Interviewer: The target is a replication protein from Bacillota.

Target sequence: MTDEKRLLTDEHPLIVLPSLAQAVGLNEAIILQQIYYWLQIARKNGTNFRDGHHWTYNTVQQWHDQFPFWGKNTVWRGLHSLERRGLIVTGCFNKLGNDRTKWYRIDFEKLQSLIPQPFTQNGVMPFTQFGVMHLPNLGQP

Starting binder sequence: NNFMKYASKKEIKDYIKKLKKLEKIAEKNPSVLSSDSLDSVRDVIELFEKYVKDGELPLGQYEEVKGILEEDLQ

Designer: All structures and binding effects discussed here are inferred by computation, not observed.

Interviewer: Take D43N+L47R. In the binder's second helix, D43 lies against the target's W76 and H80 and forms salt bridges with R77 and R84, while L47 rests on H80. What happens?

Designer: The design scores far below the parent sequence, and no reliable pose emerges. Removing an acid and adding a positive charge near target arginines is probably unfavorable.

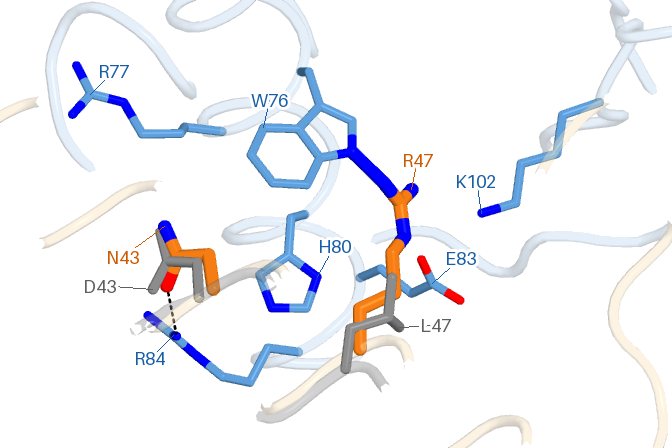
D43N+L47R near the target's W76, R77, H80 and R84, with old side chains gray, new ones orange and target residues blue. Throughout, dashed lines are the polar contacts of just the one model drawn; the text counts only contacts that most of the models share.

Interviewer: What about P58Y+L59I? The binder's loop residue P58 contacts the target's C92, and L59, in the third helix, grazes G97.

Designer: It is a poorer predicted binder. Y58 reaches the target's C92 and G97, and I59 meets N98 and makes a backbone hydrogen bond with G97. The binder's M4 loses C92, however. Proline's rigidity may also be missed.

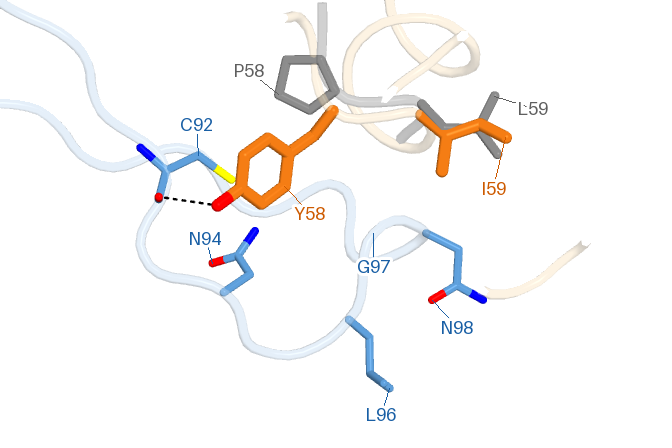
P58Y+L59I beside the target's C92, G97 and N98.

Interviewer: And D43H+P58I, replacing the acid at the target's arginines and the proline at its C92?

Designer: Together they are predicted to impair binding severely. The binder's placement is too uncertain to read contacts from. Losing the negative charge is a plausible cause, though either edit could contribute.

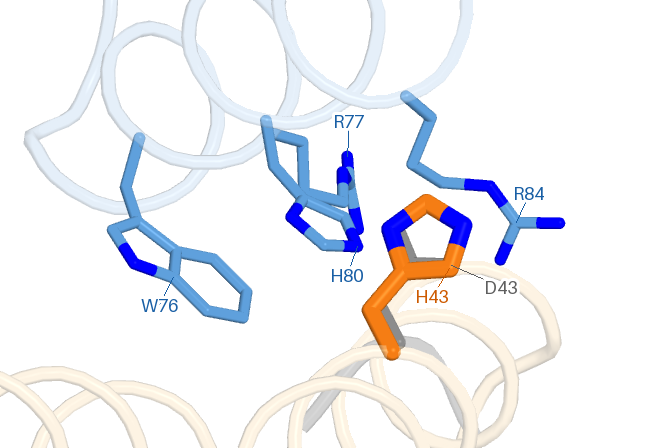
D43H with the target's W76, R77, H80 and R84.

Interviewer: The binder's Q61, in the third helix, sits against the target's K102. How does Q61L do?

Designer: It scores far below the parent sequence. Leucine keeps the contact with the target's K102 and adds R100, so the contacts don't explain the drop.

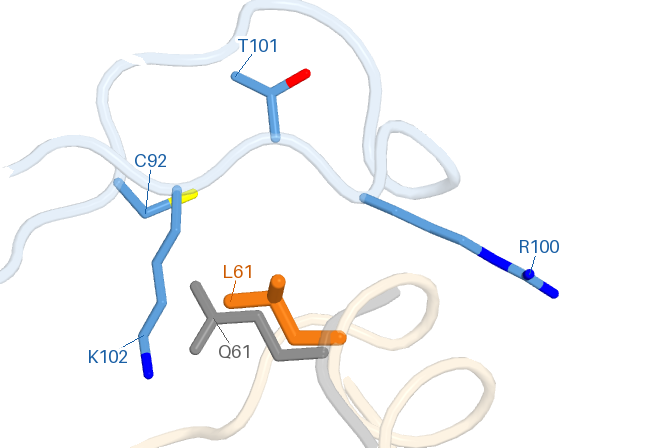
Q61L near the target's R100 and K102.

Interviewer: The binder's D39, in the second helix, forms a salt bridge with the target's R77, and G60, in the third, makes a backbone hydrogen bond with G97. What does D39I+G60D do?

Designer: It gives a much poorer predicted binder, without a trustworthy pose. A side chain at position 60 might crowd the target's loop, but the edits can't be separated.

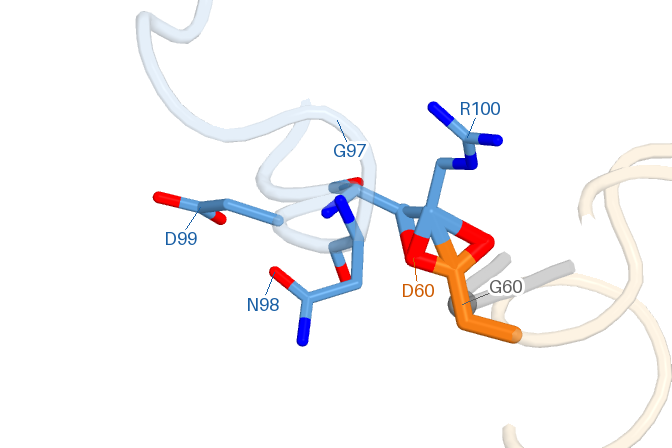
G60D by the target's loop from G97 to R100.

Interviewer: Consider L59Q+E64N. The binder's L59 skims the target's G97. E64, in the same helix, contacts the target's V60 and R100 and hydrogen-bonds to the V60 backbone.

Designer: The pair is predicted to impair binding greatly, and the model cannot place the binder with confidence. Asparagine is shorter than glutamate and uncharged, so it may fail to hold that patch, though L59Q could matter too.

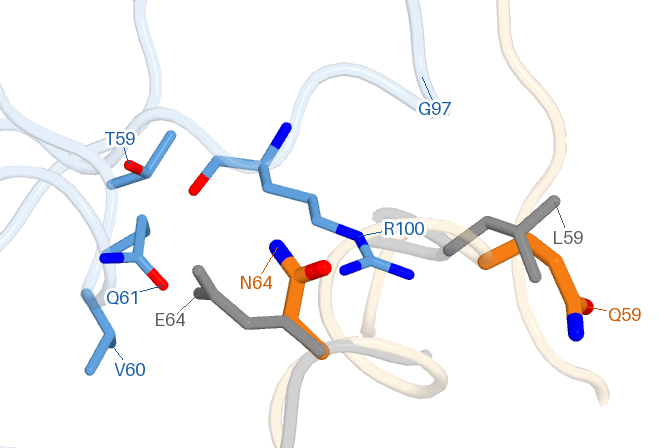
L59Q+E64N laid onto the parent sequence's pose, near the target's V60, G97 and R100.

Interviewer: F3, in the binder's opening loop, only brushes the target's K95, L96 and G97. Does F3Y matter?

Designer: It scores about level with the parent sequence. Tyrosine makes the same faint contacts, so its hydroxyl apparently adds little.

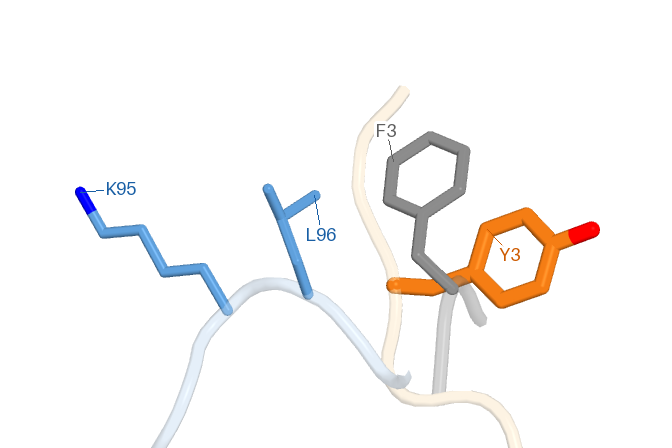
F3Y beside the target's K95 and L96.

Interviewer: What about D43N alone, at the acid that pairs with the target's R77 and R84?

Designer: It is a poorer predicted binder. N43 still lies against the target's W76 and H80 and hydrogen-bonds to R84, and the binder's D36 now meets R77, but position 43 loses its salt bridges. Since the shape hardly changes, charge is the likely reason. The drop is smaller than with D43N+L47R, suggesting that arginine carried its own cost.

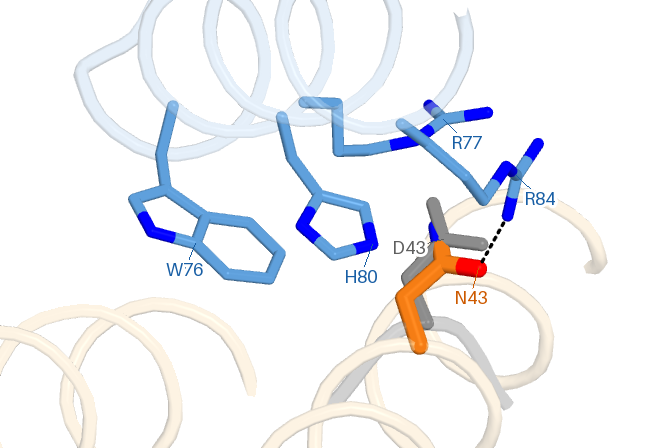
D43N facing the target's W76, R77, H80 and R84.

Interviewer: How about Q61I, at the glutamine beside the target's K102?

Designer: Predicted binding is essentially unchanged. Isoleucine touches the target's R100 and K102, just as leucine did. A polar side chain seems not to be required, but the contacts don't say why these isomers fare so differently.

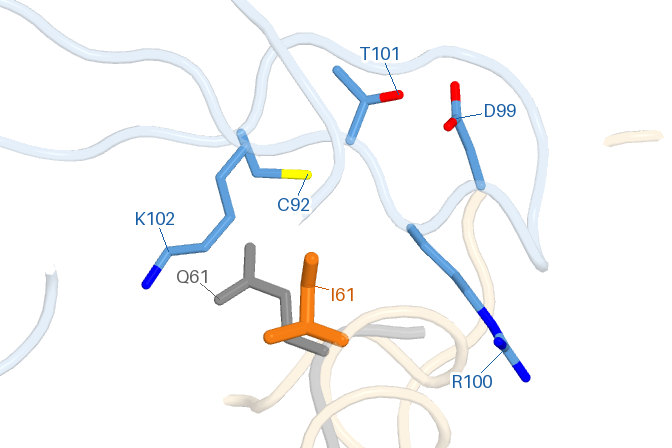
Q61I near the target's R100 and K102.

Interviewer: In the binder's second helix, S40 hydrogen-bonds to the target's N73, and D43 pairs with R77 and R84. What comes of S40F+D43H?

Designer: The design scores far below the parent sequence. F40 covers the target's N73, W76 and R77. H43 touches W76, H80 and R84 without salt bridges, and the binder's I68 leaves W76. The missing acid fits the earlier results, so phenylalanine can't be judged separately.

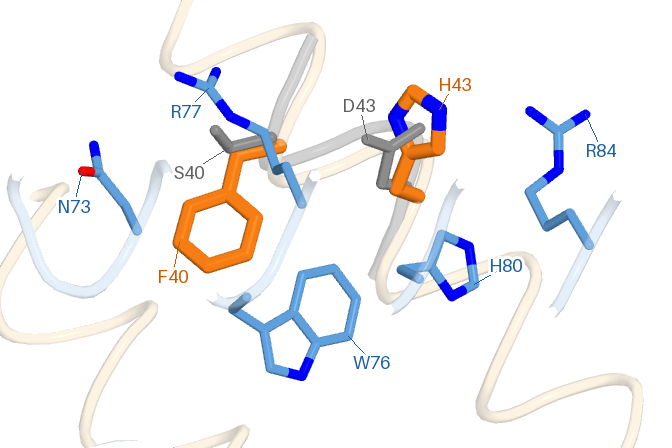
S40F+D43H along the target's N73, W76, R77, H80 and R84.

Interviewer: Take M4I+D39A. M4, in the binder's opening loop, contacts the target's C92, N94 and G97, and D39 has its salt bridge with R77.

Designer: This is a better predicted binder, and it becomes the parent sequence. I4 keeps only the target's N94, and A39 scarcely reaches R77, so the contacts don't account for the gain. Alanine may stabilize the helix, but neither edit is tested alone. The salt bridge from position 39 appears dispensable here.

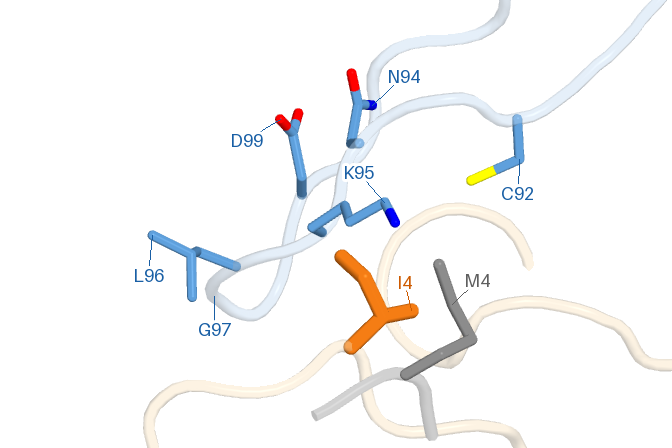
M4I by the target's C92, N94 and G97.

Interviewer: And F3L+Q61N? The binder's F3 lightly touches the target's K95 to G97, while Q61 rests on K102.

Designer: It is predicted to impair binding sharply. L3 settles against the target's L96 and D99, but N61 loses K102 and only grazes R100, and the binder's I68 comes off W76. Asparagine may be too short, although F3L could share the blame.

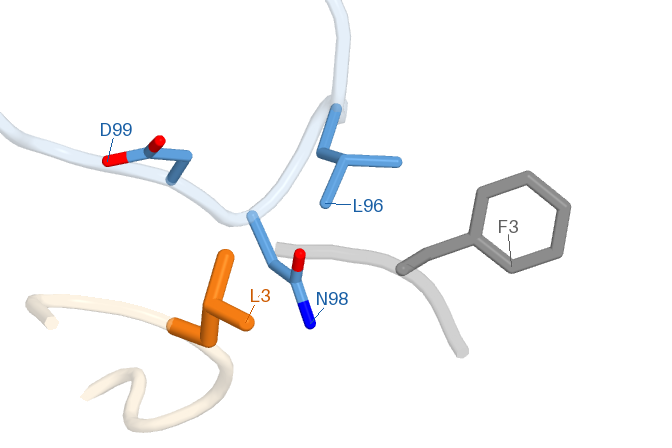
F3L near the target's L96 and D99, with the old binder laid onto the new pose.

Interviewer: What does S40L do, replacing the serine that hydrogen-bonds to the target's N73?

Designer: It scores above the parent sequence and is carried forward. Leucine lies against the target's W76 and R77, while the binder's D72 gains a hydrogen bond to N73. Covering the tryptophan ring and the arginine's nonpolar stem is probably worth more than serine's bond.

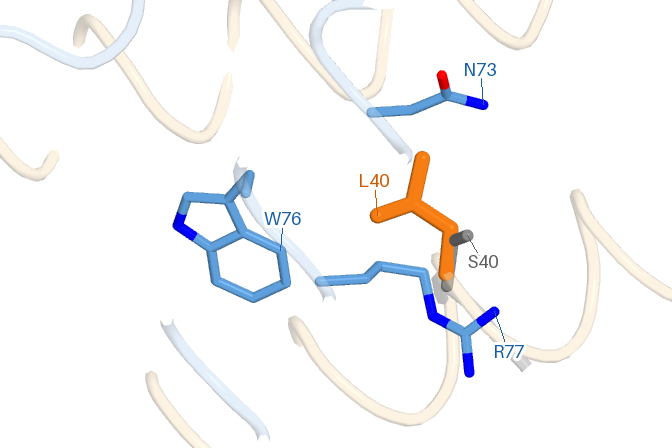
S40L with the target's N73, W76 and R77.

Interviewer: The binder's E63, in the third helix, barely reaches the target's R100. How does E63D fare?

Designer: It is neither a better nor a poorer predicted binder. Aspartate keeps the charge and the marginal contact, so length seems to matter little here.

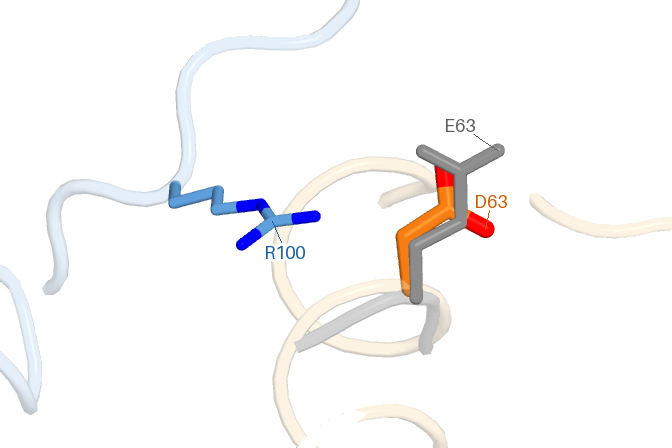
E63D near the target's R100.

Interviewer: Consider L47Y+V65I. The binder's L47 now contacts the target's W76 and H80, and V65, in the third helix, also meets W76.

Designer: The pair is predicted to improve binding and joins the parent sequence. Y47 keeps leucine's contacts and adds a hydrogen bond to the target's K102. I65 stays on W76, though the binder's I68 leaves it, and E64 gains a hydrogen bond to the backbone of the target's Q61. Tyrosine's ring and hydroxyl seem suited to this mixed aromatic and polar patch, but the larger isoleucine may contribute too.

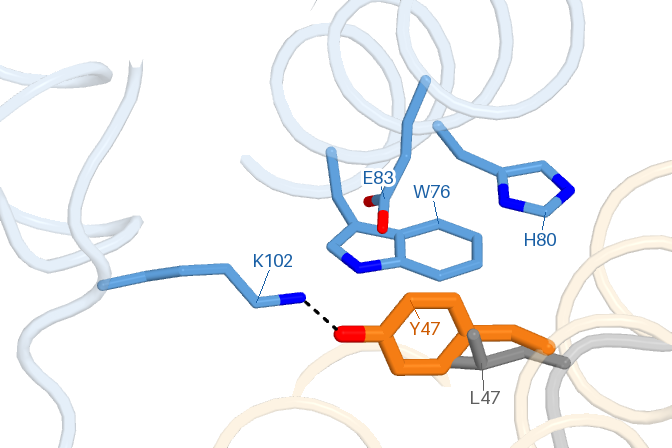
L47Y among the target's W76, H80 and K102.

Interviewer: And F3K, where the binder's phenylalanine skims the target's L96 and G97?

Designer: It scores about the same, so the parent sequence stays. Lysine only brushes the target's K95, L96 and G97. With tyrosine also neutral, this position probably contributes little.

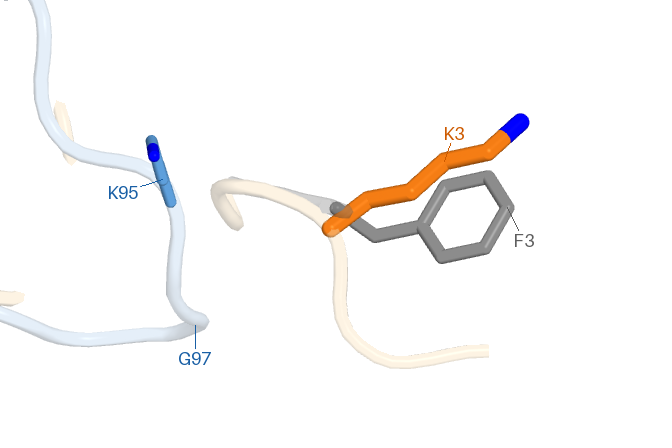
F3K beside the target's K95 and G97.

Interviewer: Which design is best overall?

Designer: The one carrying M4I+D39A+S40L+L47Y+V65I. It scores far above the starting design, and its interface is predicted with confidence.

Final binder sequence: NNFIKYASKKEIKDYIKKLKKLEKIAEKNPSVLSSDSLALVRDVIEYFEKYVKDGELPLGQYEEIKGILEEDLQ

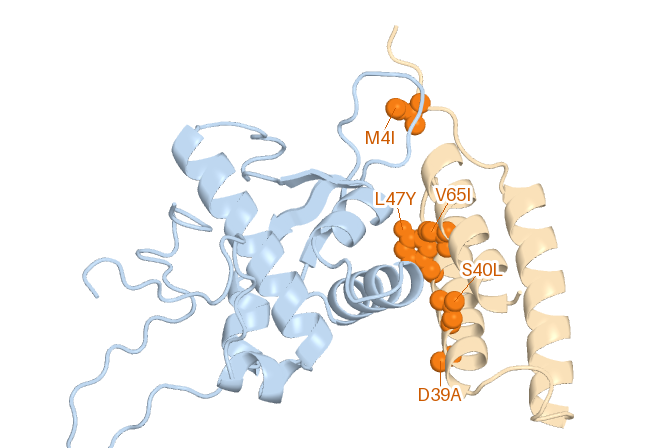
The whole final complex, with the target pale blue, the binder pale orange and side chains that differ from the start as orange spheres.

Interviewer: What does this target want from a binder?

Designer: The predictions favor nonpolar cover around the target's W76, supplied by the binder's L40, V44, Y47 and I65, with Y47 also hydrogen-bonding to the target's K102. They favor an acid at binder position 43, facing the target's R77 and R84. In the final model, the binder's E46 also pairs with the target's R84, and K50 with E83.

Along the binder's third helix, E64 and I68 hold the target's V60, and D72 bonds to N73. Binder position 61 accepts glutamine or isoleucine, while positions 3 and 63 look tolerant.

The predictions argue against removing the charge at 43 or putting leucine at 61. Paired edits suggest, less firmly, avoiding arginine at 47, shortening the side chains at 61 or 64, or replacing P58 or G60.